Designing a minibinder against a Bacteroidales peptidyl-prolyl cis-trans isomerase

A phenylalanine, set among leucines on a helix, marked the site on this Bacteroidales peptidyl-prolyl cis-trans isomerase where a 68-residue minibinder was placed. All structures and effects on binding came from computer prediction, and none was measured.

The target sequence: MLVNRKKNWWIMACILLLASCTEPTPQNPTNKLVSTDSVQQNLLLLNQAFVALEQQEINEYIAQHRLNVHLSENGYWYRIDKRGTGNTLKANQLVTIEYYLELLDGTLCYSSEKNGIKQFRVGKFEVEKGLDDFMLLLSLGAEATCIIPSYLAHGVVGDRNCIPPRTPIIYRIKVISIKDN

The starting binder: SKKKYRILKGVVVVGNKERLEKELEIVEDFFENMLDSGEIPAFEVEVEKNEDGYYEITYYLLVEEDEQ

Predicted complex (target, then binder):
């Protein structure tokens, strides 16, 4: 018996226990692939709706704080407050930064003052993907801000600490040193 | 011949209550539309708080089994 269309998991559970034996009233269409494609297509659109909601939250943050940021080709937003000097960073260079990492609600998750200076090799996936990419726009002494959507940061699981699942992050950074290898 | 059904389960983890309310509405609207169009005969949506203090939207869809 199919009576639940919404939030009635007890009835859904009963139907699921009988699903291997149940017979729907109408004739079964011979084109099963079309039915499967429609369900999968809707689930893809659902995921796209979640991504769009996160982007809307970022855009609202930008508007509310009147930030003058640029959207990068890779999908993070950024602003360079001080350009620094010399060539921009390249992959495999060892960079040291001072930083603050915040959430959109103003929660300060990490900072170089509390957690120590961050040192990593650019492009080696030692940091969030969005930060790795953003470093390529910066030079020694640069001061910059970027807003990184979750898929370029800590993804669906978060960092299991201060950064929740599916949460964008904001870096404010200063490039302190660059070493070649 | 008899139709067979299977359960398609999904989980969406949501970090705060404001986003939970928005995403739950999106989930329910999508599945209500699928129910109304006949793409699925039933769905169920549950919300629970997990051990980390985040919200889990768990959904179950009853879908027709593919023939091979």

That phenylalanine was the target's Phe50. In the starting model, the binder's helix lay along the target's helix from Val39 to Glu57, while its strands reached the loop around Pro165 and Arg166.

The first candidate, Lys2Val+Tyr5Val+Glu32Trp, likely made a much looser binder than the start. None of the replaced residues had a firm hold on the target, though Tyr5 grazed its Ala19. The binder shifted, and its Ile7 lost the target's Leu16, but the contacts did not reveal which mutation was responsible.

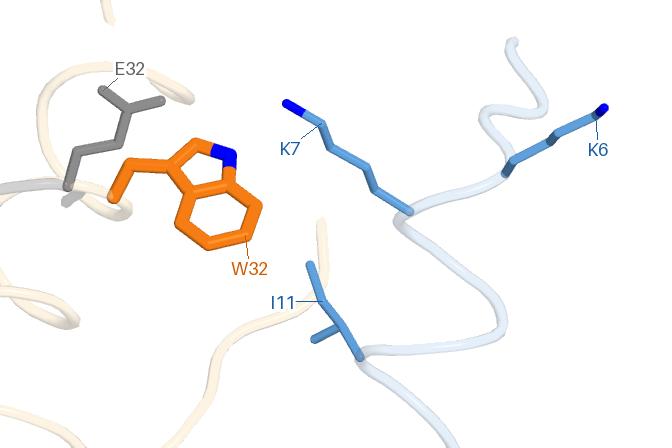
Glu32Trp near the target's Lys6, Lys7 and Ile11, with the old side chain gray, the new one orange and target residues blue. Each close-up shows one of several predicted models, with close polar atoms joined by dashes; the text follows the consensus of the predictions, so the two can differ.

Ile26Trp+Phe30Tyr was predicted to reduce affinity sharply. Binder Phe30 had rested against the target's Leu45, Leu46 and Ala49, with Ile26 brushing the same helix, and the variant could not be placed reliably. A bulky indole or an added hydroxyl may have fitted that greasy surface poorly.

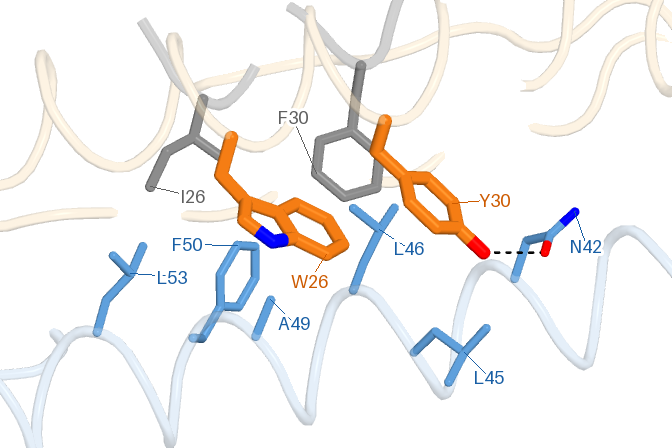
Ile26Trp and Phe30Tyr with the target's Leu45, Leu46, Ala49, Phe50 and Leu53.

The Lys4Met+Phe43Gln+Asp66Gln variant lost much of its predicted affinity. Binder Phe43 had lightly touched the target's Lys6 and Met12, whereas glutamine found no steady partner. Position 4 stayed out of contact and position 66 remained marginal. The binder moved, gaining packing at Ile26 and losing it at Ile7, perhaps because the aromatic ring had supported its strand.

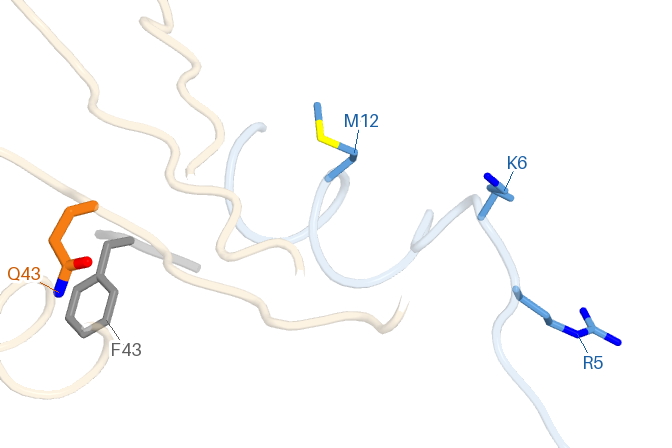
Phe43Gln beside the target's Arg5, Lys6 and Met12.

With Val12Asp+Lys22Thr, predicted binding went down steeply. Binder Val12 had leaned on the target's Phe50, and Lys22 on its Leu53; afterwards no dependable arrangement emerged. Burying a carboxylate against a phenyl ring is costly, although the shorter threonine could also have contributed.

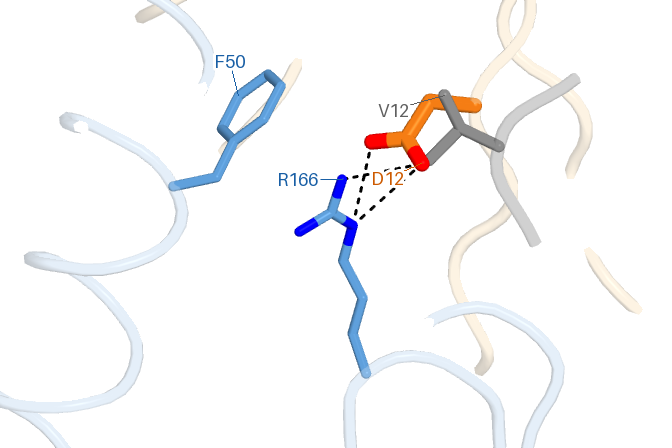
Val12Asp with the target's Phe50 and Arg166.

Introducing Phe30Trp+Val63Ala gave far looser binding in the model. It enlarged the binder's ring against the target's Leu45, Leu46 and Ala49 and trimmed the valine that met its Val39. The complex became uncertain, possibly through crowding at one spot, a gap at the other, or both.

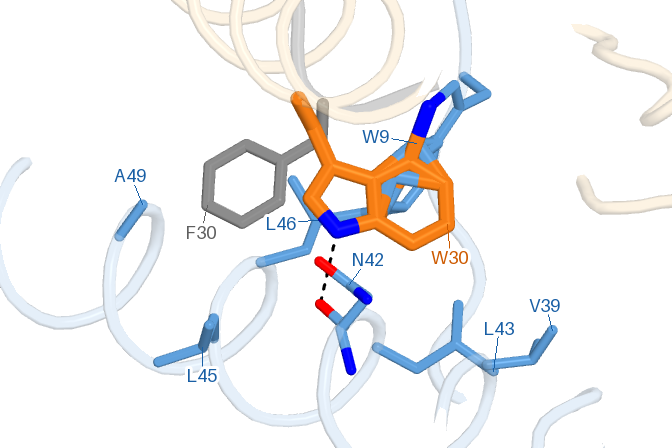
Phe30Trp among the target's Asn42, Leu45, Leu46 and Ala49.

Glu32Ser+Leu35His+Glu39Tyr likely loosened binding greatly. Only Glu39 of these binder residues had steadily engaged the target, hydrogen bonding to its Ser38 and Asn42. The variant had no trustworthy placement, and tyrosine may have been unable to reproduce the carboxylate's bonds.

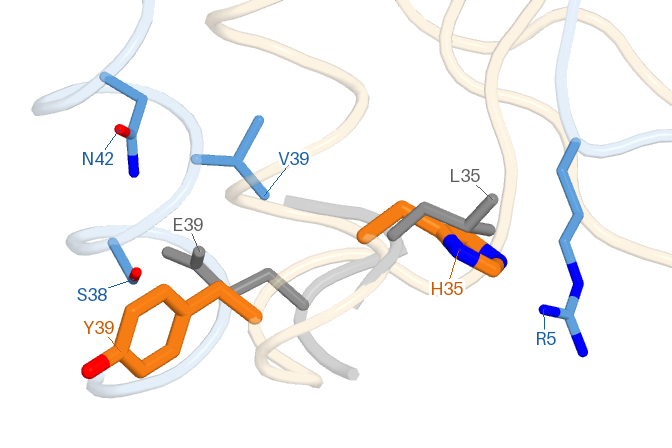
Leu35His and Glu39Tyr, laid onto the earlier pose, near the target's Ser38, Val39 and Asn42.

Lys2Ser+Ile7Leu was computed to be about neutral for affinity. Binder position 7 traded packing against the target's Leu16 for a light touch on Met12, and Ser2 just reached the target's Glu23. The Leu16 contact therefore seemed dispensable.

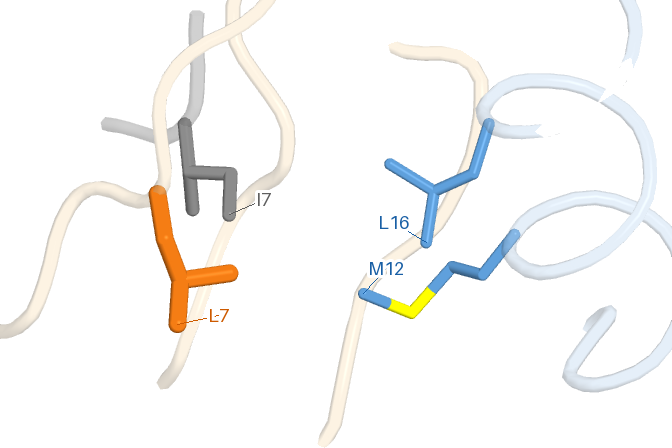
Ile7Leu with the target's Met12 and Leu16.

The Tyr5Leu+Val13Ile+Glu23Leu variant lost predicted affinity. Binder Leu23 still covered the target's Phe50 and Leu53 but could not form glutamate's salt bridge to Arg166. Ile13 kept the target's Pro165 while losing the backbone hydrogen bond to Arg166, and Leu5 no longer grazed Ala19. Giving up both links to the arginine may have outweighed the packing gained at binder Ile26.

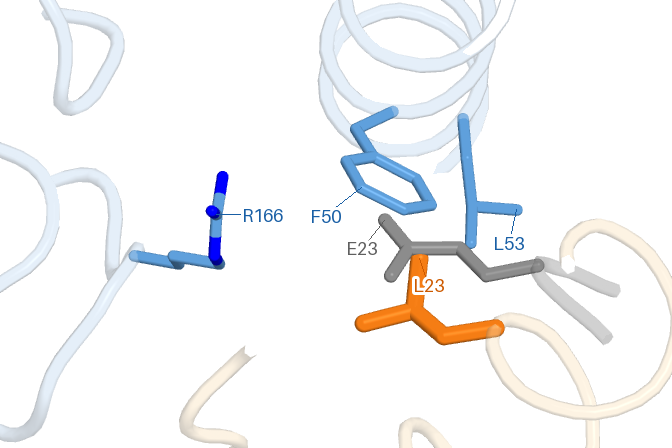
Glu23Leu with the target's Phe50, Leu53 and Arg166.

With Phe30Leu+Pro41Met, predicted binding stayed about level. Binder Leu30 kept the target's Leu46 and picked up Asn42, but let go of Leu45 and Ala49. Met41 added a backbone hydrogen bond to the target's Asn8, and other contacts came and went. A smaller nonpolar residue thus seemed acceptable at position 30, though its partner mutation may have compensated.

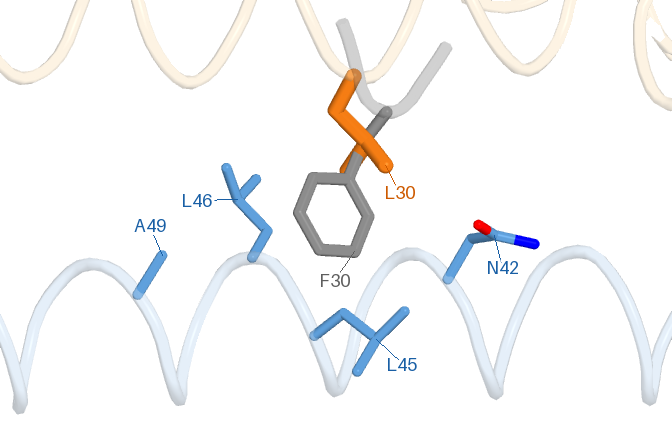
Phe30Leu with the target's Asn42, Leu45, Leu46 and Ala49.

Introducing Lys4Ile+Val27Met gave tighter predicted binding. Binder position 4 made no steady contact either way. Met27 sat against the target's Leu46 and Phe50 as valine had, and its neighbour Ile26 now packed against Phe50 too. The longer, flexible methionine may have filled this patch better. Both mutations were carried forward in the best design so far.

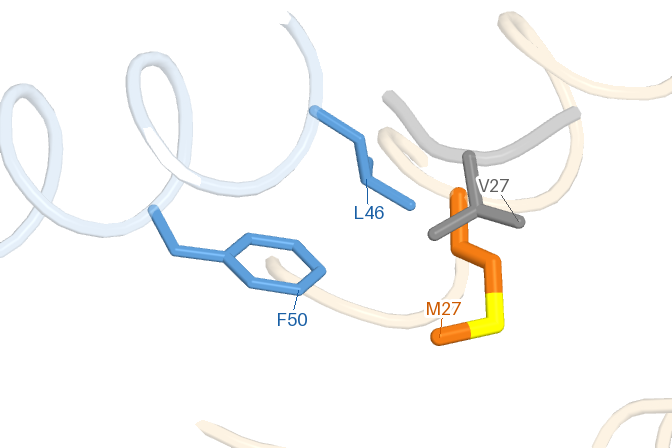
Val27Met against the target's Leu46 and Phe50.

Glu44Gln+Glu46Gln+Glu65Lys likely left binding neither tighter nor looser than in the best design so far. Binder Gln44 gave up a salt bridge to the target's Lys6 but still lay against it, and gained a hydrogen bond to Asn4. Gln46 stayed on the target's Met1, while Lys65 lost a faint touch on Thr25. One polar interaction apparently stood in for another.

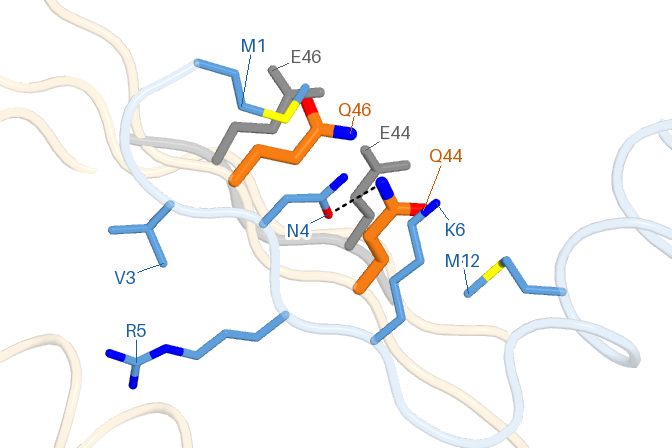
Glu44Gln and Glu46Gln beside the target's Met1, Asn4 and Lys6.

Lys2Ser+Met27Val was predicted to reduce affinity. Binder position 2 lost only a glancing contact with the target's Thr22, and Val27 still met its Leu46 and Phe50. Since Lys2Ser had been tolerated in an earlier pair and Ile4 remained, the result suggested that methionine fitted those same partners better than valine.

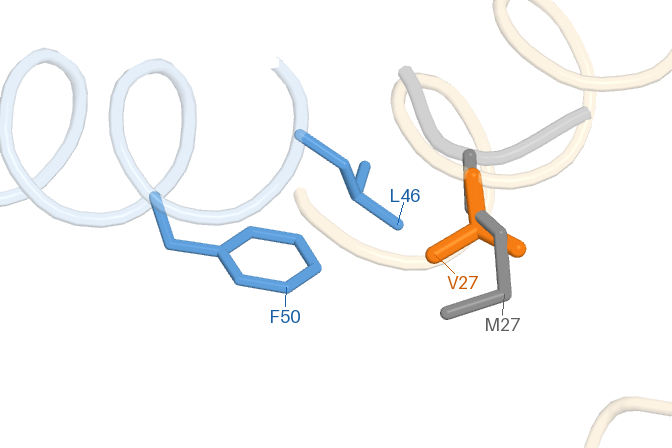
Met27Val against the target's Leu46 and Phe50.

The Glu23Met+Asp29Gly variant roughly kept its predicted affinity. Binder Met23 stayed on the target's Phe50 without the salt bridge to Arg166, and position 29 had no steady contact before or after. Meanwhile binder Val12 gained packing against Arg166, and binder Arg19 no longer sat close to that like charge. These changes may have offset the loss, so the salt bridge did not look essential.

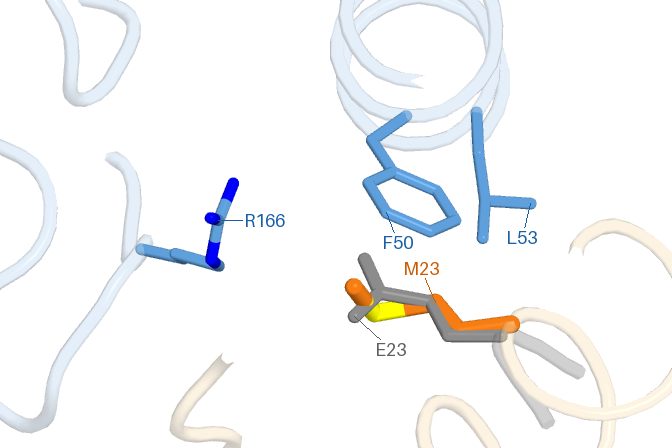
Glu23Met with the target's Phe50, Leu53 and Arg166.

With Ile7Thr+Phe30Asn+Glu67Lys, predicted binding fell a long way. Binder Ile7 had rested on the target's Met12 and Leu16, Phe30 had covered Leu45, Leu46 and Ala49, and Glu67 had only skimmed Thr25. No convincing complex remained, plausibly because polar side chains now faced hydrophobic patches.

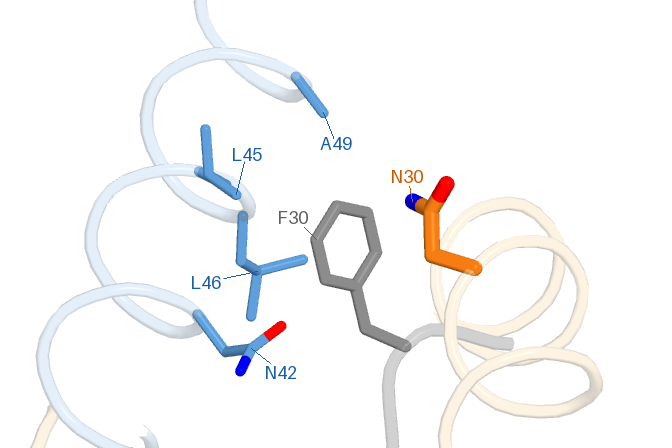
Phe30Asn, laid onto the earlier pose, with the target's Asn42, Leu45, Leu46 and Ala49.

Introducing Met27Leu+Ala42Tyr+Tyr59Lys gave much looser predicted binding. Binder Met27 had met the target's Leu46 and Phe50, Ala42 had nestled against Asn8 and Met12, and Tyr59 had lain on Leu43. The variant could not be positioned with confidence. Added bulk at 42 or charge at 59 could explain that, so leucine at 27 could not be judged alone.

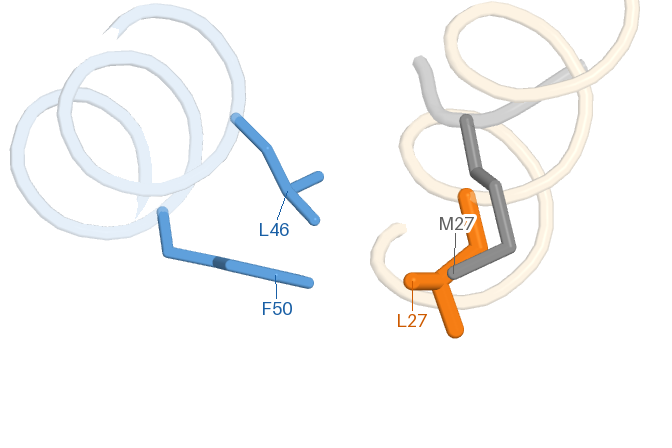
Met27Leu with the target's Leu46 and Phe50.

Val13Thr+Gly15Pro+Glu32Asp likely made a tighter binder than the best design so far. Binder Thr13, about valine's size, kept both the packing on the target's Pro165 and the backbone hydrogen bond to Arg166. Pro15 extended glycine's light contact with the target's Pro164 and Pro165 to Arg166 and Thr167, and Asp32 preserved a salt bridge to its Lys7. Proline may have stiffened the binder's loop, but no mutation was isolated. All three were kept.

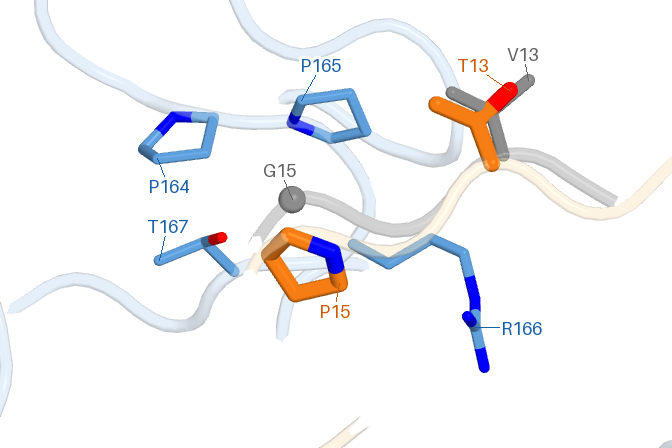
Val13Thr and Gly15Pro beside the target's Pro164, Pro165, Arg166 and Thr167.

This design was the best overall, carrying Lys4Ile+Val13Thr+Gly15Pro+Val27Met+Glu32Asp. It had a confidently modelled interface and was predicted to bind far better than the start.

The final binder: SKKIYRILKGVVTVPNKERLEKELEIMEDFFDNMLDSGEIPAFEVEVEKNEDGYYEITYYLLVEEDEQ

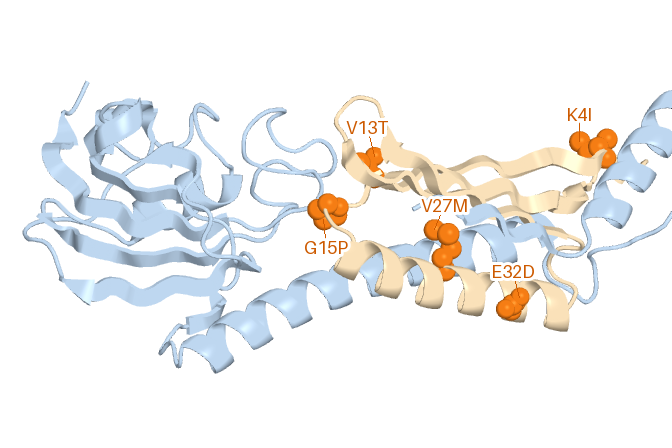
The final complex, with the target pale blue, the binder pale orange and side chains that differ from the start as orange spheres.

The predictions favored nonpolar cover for the target's helix around Leu46 and Phe50: binder Val12 and Ile26, methionine over valine at 27, and phenylalanine or perhaps leucine at 30. Binder Tyr59 and Val63 extended that cover to the target's Leu43 and Val39. Polar contacts bordered it, with binder Glu39 bonding to the target's Ser38 and Asn42, Arg19 pairing with its Glu57, and Asp32 with its Lys7. The binder's second strand paired backbone to backbone with the target's Val3, Arg5 and Lys7, and a compact residue at binder position 13 held the backbone bond to Arg166.

Although each was tried only alongside other mutations, the predictions argued against charge at binder positions 12 and 59, polar or oversized residues at 30, bulky aromatics at 26, 39 and 42, and glutamine in place of Phe43.